# Substitutions in a minibinder for a bacteriocin transport accessory protein

The target is a bacteriocin transport accessory protein from Lactobacillales.

Target sequence: MTENIQPVSQEEFEDLIKEFKEVSPNVANSMLDEEEPKLLFIGRSTCQYSRKYLPKLIAALGEDVENTYFLNSENTATDDALADFRFEVGAKTVPSLVYVGGDGRFTNLAADSSNSVEDIKASIER

Starting binder sequence: NEEEREKEIIKTIEEIIIAIIQFIKAIKEAKEKPEDKDSDFSIEMIEKRFLRRLMKYLRKLRRLLQ

Folding the sequences together gives this model.
């Protein structure tokens, strides 16, 4: 029997994301200039692909969830700082996974909701 | 001084060119329909951001040329 991680509901997404360190767009932008890269997940509970990705991301992260950051994409249409940050790091689609900070200021890991847990682990560890 | 002003003018023109290139690329990408991900950026949003950035740089350039 093949194990499958199922997408979560909007409510489940909102509960699970509490384990992450949520940041505002301004805080995310300031992280670009820090020396230590931090992992940032960008998504929204209203996005079916973000809901598919999140449980796989959590499985890939394990204990590291509590040291991973979250930027909510929901208000991108009305929040210029959010839109500008997402443009800067190449995260015009959700889900997105980005290392923020360090040399080069960011590395977009090219997240795709069809990624396996193993794919996500490989992208994080490289 | 005049040398710093000229450097700033050139820098501002460079930023306008970059903004135009980024806009063209973003419009091209937005016309492609992605699978397994959701685009949060409509054509209208991309146009709005471009105009805001363009107007910002054009106003700066106008001040520098006065």
């Amino acid at each position: 029997m093949t194990e499958n991680i199922q997408p979560v509901s909007q409510e489940e997404f909102e509960d699970l994301i509490k384990e992450f360190k949520e940041v505002s767009p301004n805080v995310a932008n300031s992280m670009l200039d820090e020396e230590e890269p931090k992992l940032l997940f960008i998504g929204r509970s209203t996005c079916q692909y973000s809901r598919k990705y999140l449980p796989k991301l959590i499985a890939a992260l394990g204990e590291d969830v509590e040291n991973t950051y979250f930027l909510n994409s929901e208000n991108t249409a009305t929040d210029d700082a959010l839109a500008d940050f997402r443009f800067e790091v190449g995260a015009k689609t959700v889900p997105s996974l980005v290392y923020v900070g360090g040399d080069g200021r960011f590395t977009n890991l090219a997240a795709d909701s069809s990624n396996s847990v193993e794919d996500i682990k490989a992208s994080i560890e490289r | 001084n005049e040398e710093e002003r000229e450097k700033e003018i050139i820098k501002t023109i460079e930023e306008i060119i970059i903004a135009i290139i980024q806009f063209i690329k973003a419009i091209k990408e937005a016309k492609e329909k992605p699978e397994d991900k959701d685009s949060d950026f409509s054509i209208e949003m991309i146009e709005k951001r471009f105009l805001r950035r363009l107007m910002k740089y054009l106003r700066k350039l106008r001040r520098l040329l006065q």

Every structure here, and every gain, loss or lack of change, is computed rather than measured.

## Asp38 to Trp

The binder's loop residue Asp38 forms a salt bridge with target Arg44, rests against Cys47 and Tyr49, and shares a backbone hydrogen bond with Val94. What does tryptophan do here?

It is predicted to impair binding relative to the starting design. The variant has no reliable modelled position on the target, but losing the charge that pairs with Arg44 is a plausible cause.

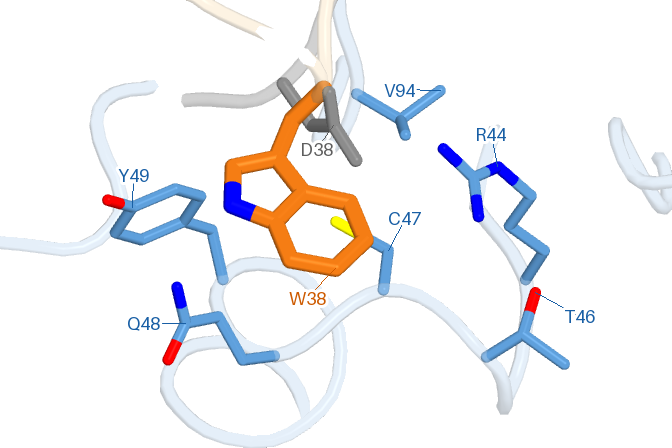
Binder Asp38 (gray) to Trp (orange), with target residues in blue, including Arg44, Cys47, Tyr49 and Val94. Here and below, any dashes link polar atoms that lie close in one sampled model; a bond that most other predictions lack is treated as absent in the text.

## Lys37 to Met

Next door, binder Lys37 lies against target Thr93. How does methionine, similarly long but uncharged, compare?

The modelled interaction gets weaker, and the binder's placement becomes uncertain. The contact with Thr93 alone does not explain why.

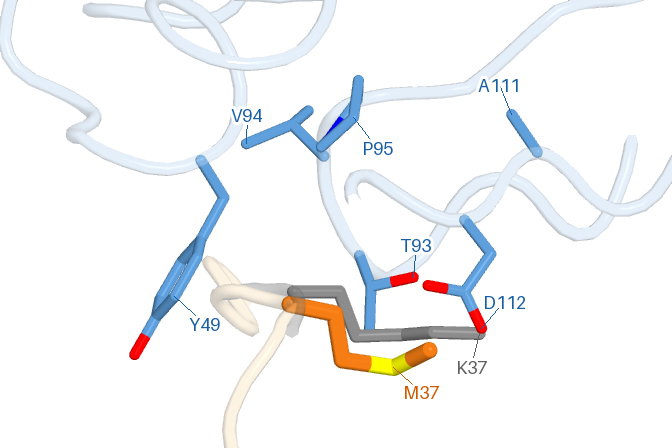
Binder Lys37 to Met, near target Thr93, Val94 and Asp112.

## Met45 to Thr

Met45, on the binder's second helix, touches Thr76 and Ala77 in a target loop. What happens with threonine?

The substitution is predicted to destabilize the complex severely, leaving no dependable structure. Threonine may be too short to reach that loop, and its branched side chain is also less suited to a helix.

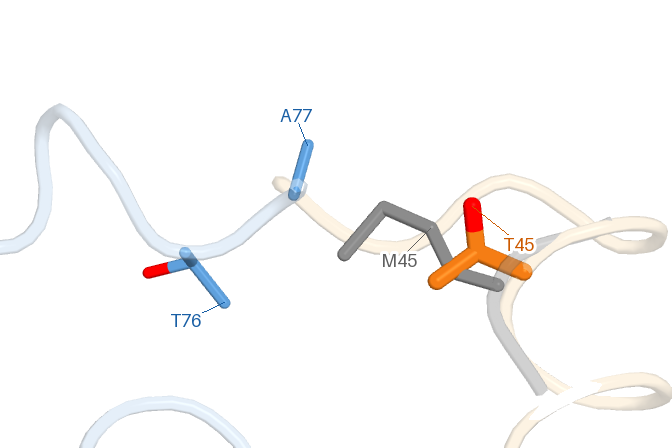
Binder Met45 to Thr, beside target Thr76 and Ala77.

## Phe41 to Leu

From the binder's loop, Phe41 nestles among target Thr76, Ala83, Arg86, Phe87 and Lys92. Can leucine stand in for the ring?

This variant scores far below the starting design and cannot be placed with confidence. The interface as it stands may depend on the ring's broad surface.

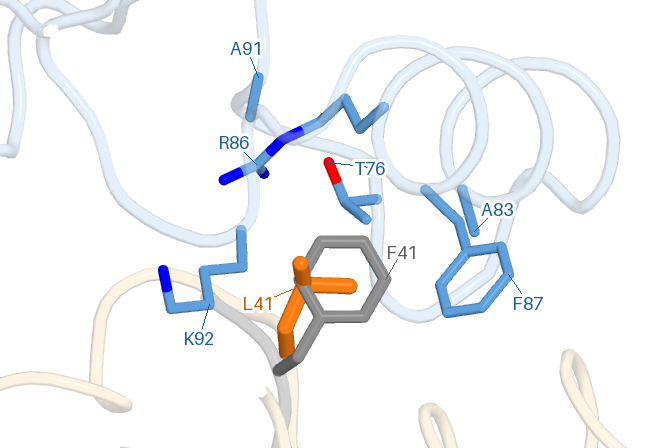
Binder Phe41 to Leu, among target Thr76, Ala83, Arg86, Phe87 and Lys92.

## Asp40 to Asn

Binder Asp40 forms salt bridges from the loop to target Arg44 and Arg86, a hydrogen bond to Ser73, and a backbone hydrogen bond with Lys92. What if it becomes asparagine?

Predicted binding is sharply diminished, and the new contacts are uncertain. Asparagine keeps nearly the same shape, so the negative charge between the target's arginines is probably what matters.

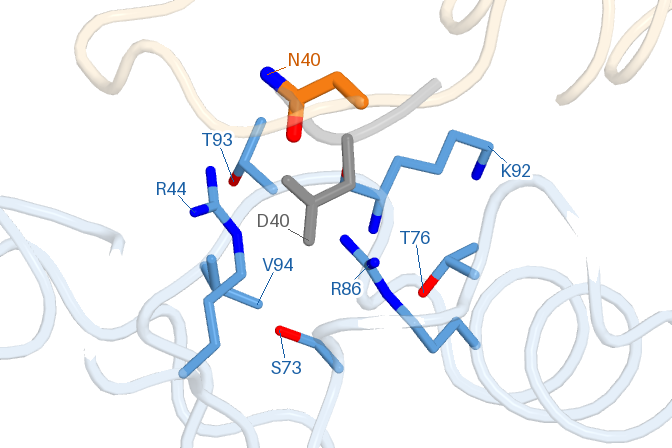
Binder Asp40 to Asn, with target Arg44, Ser73, Arg86 and Lys92.

## Glu29 to His

On the binder's first helix, Glu29 makes a salt bridge with target Lys92. How does histidine fare?

The modelled interaction gets much weaker, with no trustworthy arrangement of the chains. Histidine is shorter and mostly neutral, so it likely cannot replace that pairing.

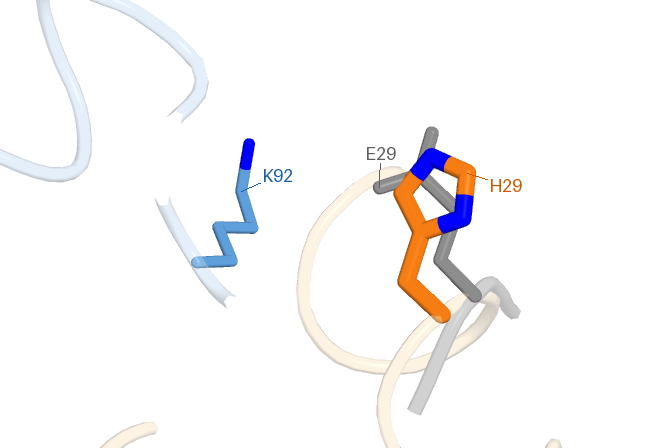
Binder Glu29 to His, next to target Lys92.

## Asp36 to Phe

The binder's loop residue Asp36 hydrogen-bonds through its backbone to target Ser113, and sits near the like-charged Asp112. What follows from putting phenylalanine here?

The change is predicted to impair binding greatly, and no clear bound structure emerges. Any relief of charge repulsion seems to be outweighed, perhaps because a bulky hydrophobic ring suits this polar spot poorly.

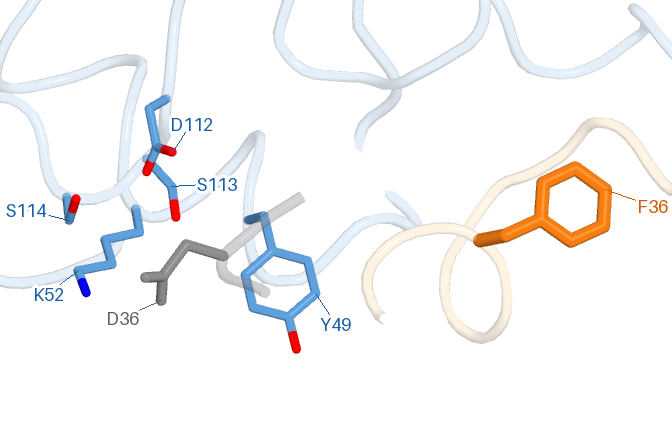
Binder Asp36 to Phe, with the variant overlaid on the earlier design's pose near target Asp112, Ser113 and Ser114.

## Lys37 to Tyr

What if binder Lys37, alongside target Thr93, becomes an aromatic tyrosine?

The variant scores far below the starting design, which is still the running best. Its contacts cannot be read reliably. Both methionine and tyrosine remove a positive charge, which may matter with target Asp112 nearby, although no salt bridge is seen there.

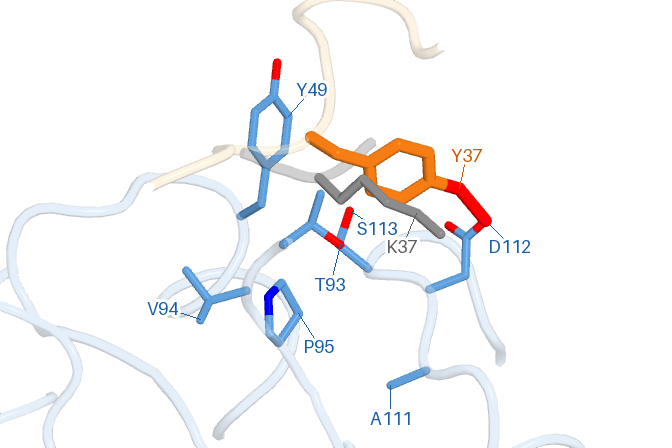
Binder Lys37 to Tyr, near target Tyr49, Thr93 and Asp112.

## Arg53 to Val

Arg53, on the binder's second helix, has no consistent contact with the target. Does valine make a difference?

It is predicted to stabilize the complex greatly, and this variant becomes the running best. Val53 settles against target Asp84 and Phe87, suggesting that a compact hydrophobic group fits beside the ring better than a long, charged one.

Elsewhere, binder Lys11 pairs with target Asp33 while nearing the like-charged Arg105, and binder Glu15 also meets that arginine. Binder Ala26 and Phe41 lose touch with target Phe87, and binder Asp40 loses its hydrogen bond to target Ser73.

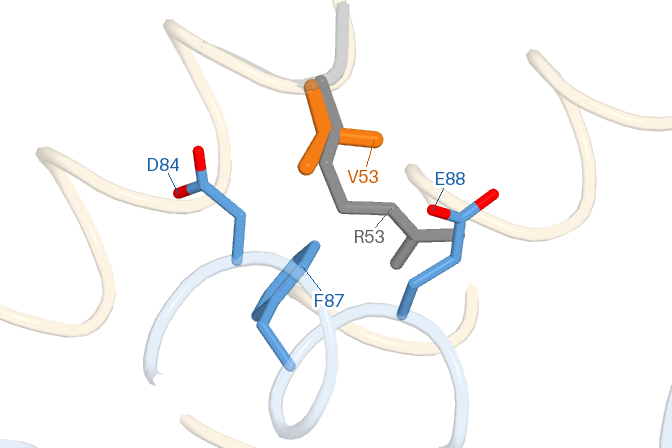
Binder Arg53 to Val, with the earlier binder overlaid on the variant's pose beside target Asp84, Phe87 and Glu88.

## Glu15 to Arg

Glu15, on the binder's first helix, now rests against target Arg105 and forms a salt bridge with it. What does reversing the charge with arginine do?

The reversal is predicted to improve binding and is carried forward. Arg15 forms a salt bridge with target Asp33, which binder Lys11 gives up, and hydrogen-bonds to the backbone of target Gly104. Binder Glu14 takes over the pairing with Arg105, which probably offsets the loss of Glu15.

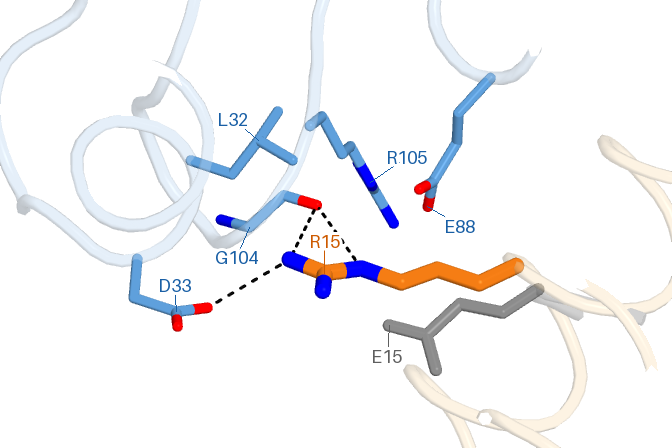
Binder Glu15 to Arg, with target Asp33, Gly104 and Arg105.

## Phe41 to Val

In the running best, binder Phe41 touches target Thr76, Ala83, Arg86 and Lys92. How does a small, branched valine compare?

The modelled interaction gets far weaker. Val41 makes no lasting contact with the target, and binder Arg49 no longer rests against target Asp80. Valine appears too short to reach the surface that the ring covers.

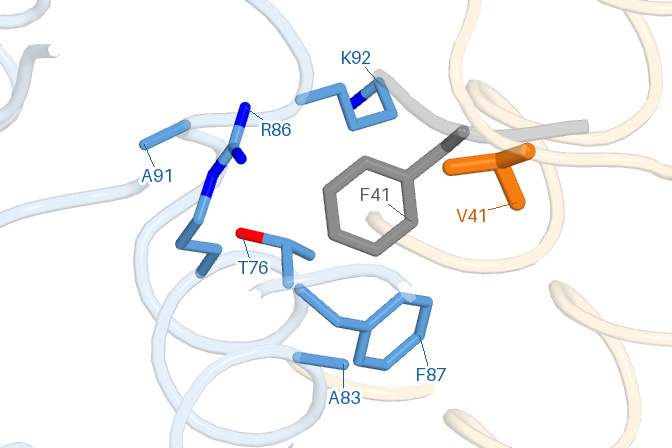
Binder Phe41 to Val, with target Thr76, Ala83, Arg86 and Lys92.

## Lys56 to Arg

Lys56, on the binder's second helix, forms a salt bridge with target Glu88. What changes if arginine carries the charge?

Predicted binding stays about the same, so the running best keeps lysine. Arg56 pairs with target Asp84 as well as Glu88. The added bridge may be worth little because other binder arginines already engage Asp84.

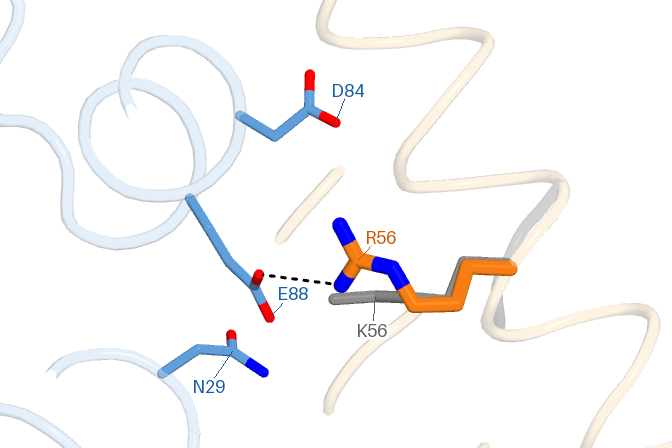
Binder Lys56 to Arg, near target Asn29, Asp84 and Glu88.

## Arg49 to His

On the same helix, binder Arg49 lies against target Asp80, Ala83, Asp84 and Phe87, forming salt bridges with the aspartates and a hydrogen bond to the Asp80 backbone. What is the effect of histidine?

The substitution is predicted to boost binding, and it joins the running best. His49 gives up the salt bridges but touches Asp80, Ala83 and Phe87 and hydrogen-bonds to Asp84. A compact polar ring may suit this partly hydrophobic patch, and binder Phe41 also regains contact with target Phe87.

Farther off, binder Arg15 moves against target Arg105 despite their like charges, binder Glu14 loses its bridge to that residue, and binder Glu29 sits less snugly against target Lys92.

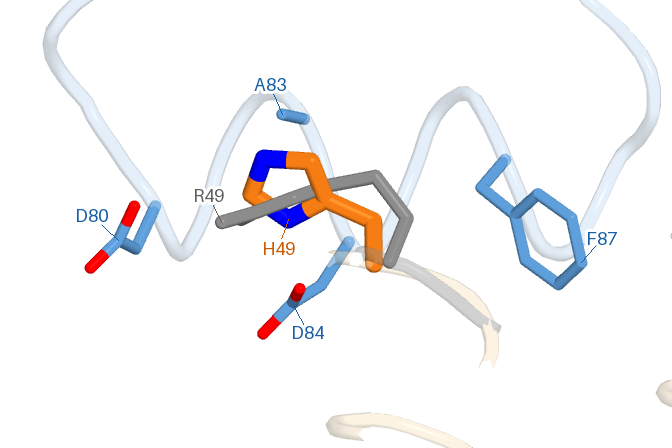
Binder Arg49 to His, among target Asp80, Ala83, Asp84 and Phe87.

## His49 to Asn

Binder His49 combines close packing with a hydrogen bond to target Asp84. Can asparagine do the same job?

This variant scores below the running best. Asn49 keeps the hydrogen bond and touches target Ala83, Asp84 and Phe87, but not Asp80. Binder Phe41 parts from target Phe87, as does binder Arg15 from target Arg105. The histidine ring's shape thus seems to contribute beyond its hydrogen bond.

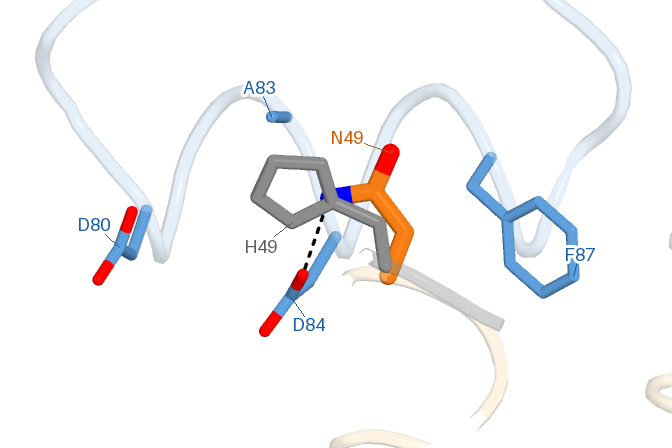
Binder His49 to Asn, with target Asp80, Ala83, Asp84 and Phe87.

## Phe50 to Gly

Phe50, on the binder's second helix, leans on target Phe87. What happens when glycine removes the side chain?

The change is predicted to destabilize the complex. Gly50 only grazes Phe87, and binder His49 loses its contact with that ring. Reduced hydrophobic cover is a likely cause, and glycine may also loosen the helix.

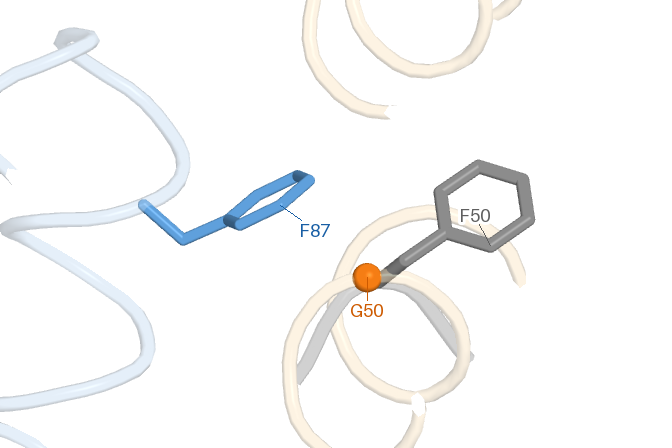
Binder Phe50 to Gly, beside target Phe87.

## Phe41 to Leu, alongside Arg15, His49 and Val53

Binder Phe41 again touches target Thr76, Ala83, Arg86, Phe87 and Lys92. How does leucine fare in the current binder?

The modelled interaction is essentially unchanged, and phenylalanine stays. Leu41 contacts only Arg86 and Lys92, while binder His49 gains packing against target Asp84 and binder Ala26 loses it against target Lys92. The same substitution carries a large predicted cost in the starting design, so the intervening changes may together make the interface less reliant on this ring.

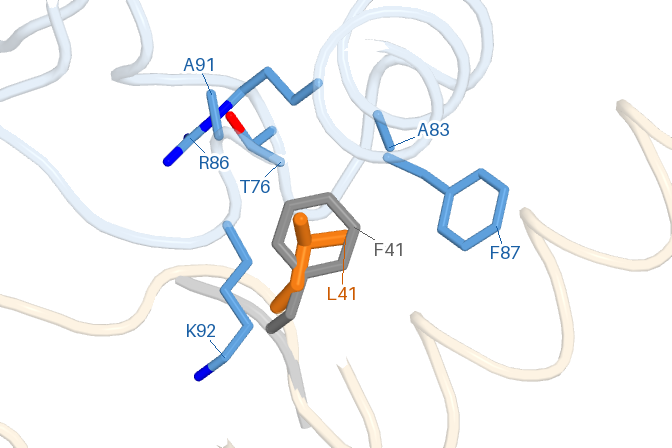
Binder Phe41 to Leu, with target Thr76, Ala83, Arg86, Phe87 and Lys92.

## Phe41 to Asn

Asparagine is close to leucine in size, but polar. What does it do in place of binder Phe41, against the same target patch?

It is predicted to diminish binding greatly. Asn41 touches only target Lys92, and the binder shifts. Its Arg15 leaves target Arg105 for the Gly104 backbone, its Lys56 hydrogen-bonds to target Asn29, and its Asp36 moves away from target Asp112. The contrast with leucine suggests that this site needs a hydrophobic side chain.

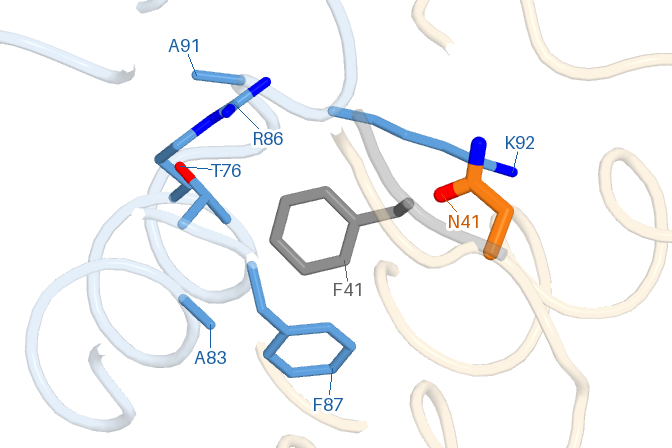
Binder Phe41 to Asn, near target Arg86, Phe87 and Lys92.

## Phe41 to Ile

Isoleucine has leucine's atoms but branches nearer the backbone. Can it replace binder Phe41 among target Thr76, Ala83, Arg86, Phe87 and Lys92?

The variant scores below the running best. Ile41 reaches Thr76, Arg86 and Lys92 only. Binder Ser39 gains a hydrogen bond to Lys92 and binder His49 settles against target Asp84. However, Lys92 loses its contact with binder Ala26 and its salt bridge with binder Glu29, and binder Asp38 parts from target Tyr49. Branching near the backbone, which valine shares, may sit awkwardly in this loop.

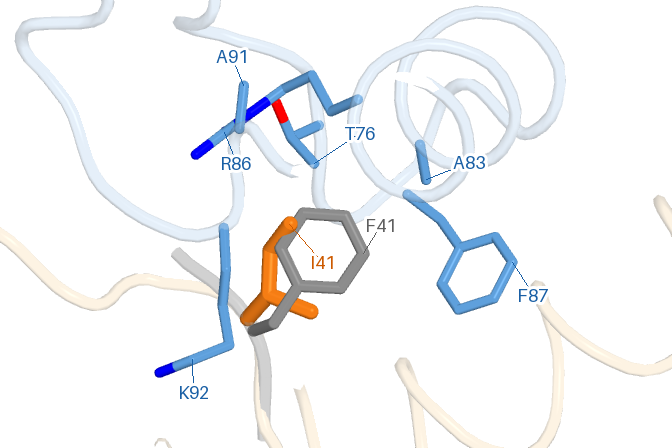
Binder Phe41 to Ile, with target Thr76, Ala83, Arg86, Phe87 and Lys92.

## The resulting design

The best design overall carries Glu15 to Arg, Arg49 to His and Arg53 to Val. Its modelled interaction is far stronger than the starting design's, and its interface is predicted with confidence.

Final binder sequence: NEEEREKEIIKTIERIIIAIIQFIKAIKEAKEKPEDKDSDFSIEMIEKHFLRVLMKYLRKLRRLLQ

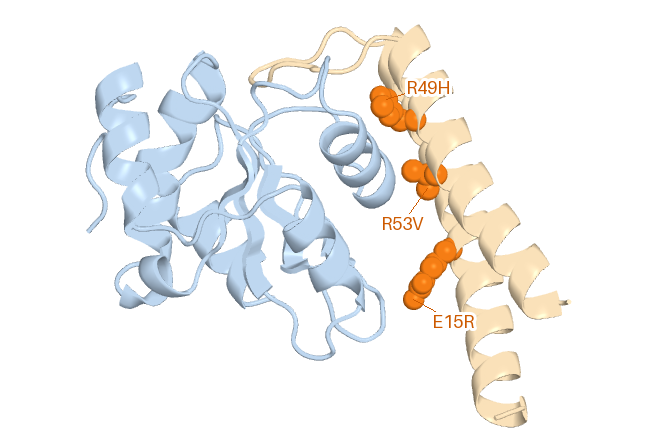
The whole final complex, with the target pale blue, the binder pale orange and the side chains that differ from the start as orange spheres.

## What this target wants from a binder

The predictions favor acidic binder residues facing the target's basic ones: Asp38 and Asp40 at target Arg44, Asp40 also at target Arg86, and Glu29 at target Lys92. They also favor keeping binder Asp36, Lys37 and the long, hydrophobic Met45, although all these positions are tested only in the starting design.

Binder position 41 does best with a sizeable hydrophobic side chain. Phenylalanine is the safest choice, and leucine matches it only in the later background. Around target Asp84 and Phe87, the models prefer close packing from the binder's second helix: a polar ring at 49, phenylalanine at 50 and a compact valine at 53. On the first helix, they favor arginine at 15, within reach of target Asp33.

The predictions argue against neutralizing the charged loop residues, shortening Met45 to threonine, stripping Phe50 to glycine, or putting valine, isoleucine or asparagine at 41. They also give no reason to add salt bridges for their own sake, since arginine brings no computed gain at binder position 56 and scores below histidine at 49.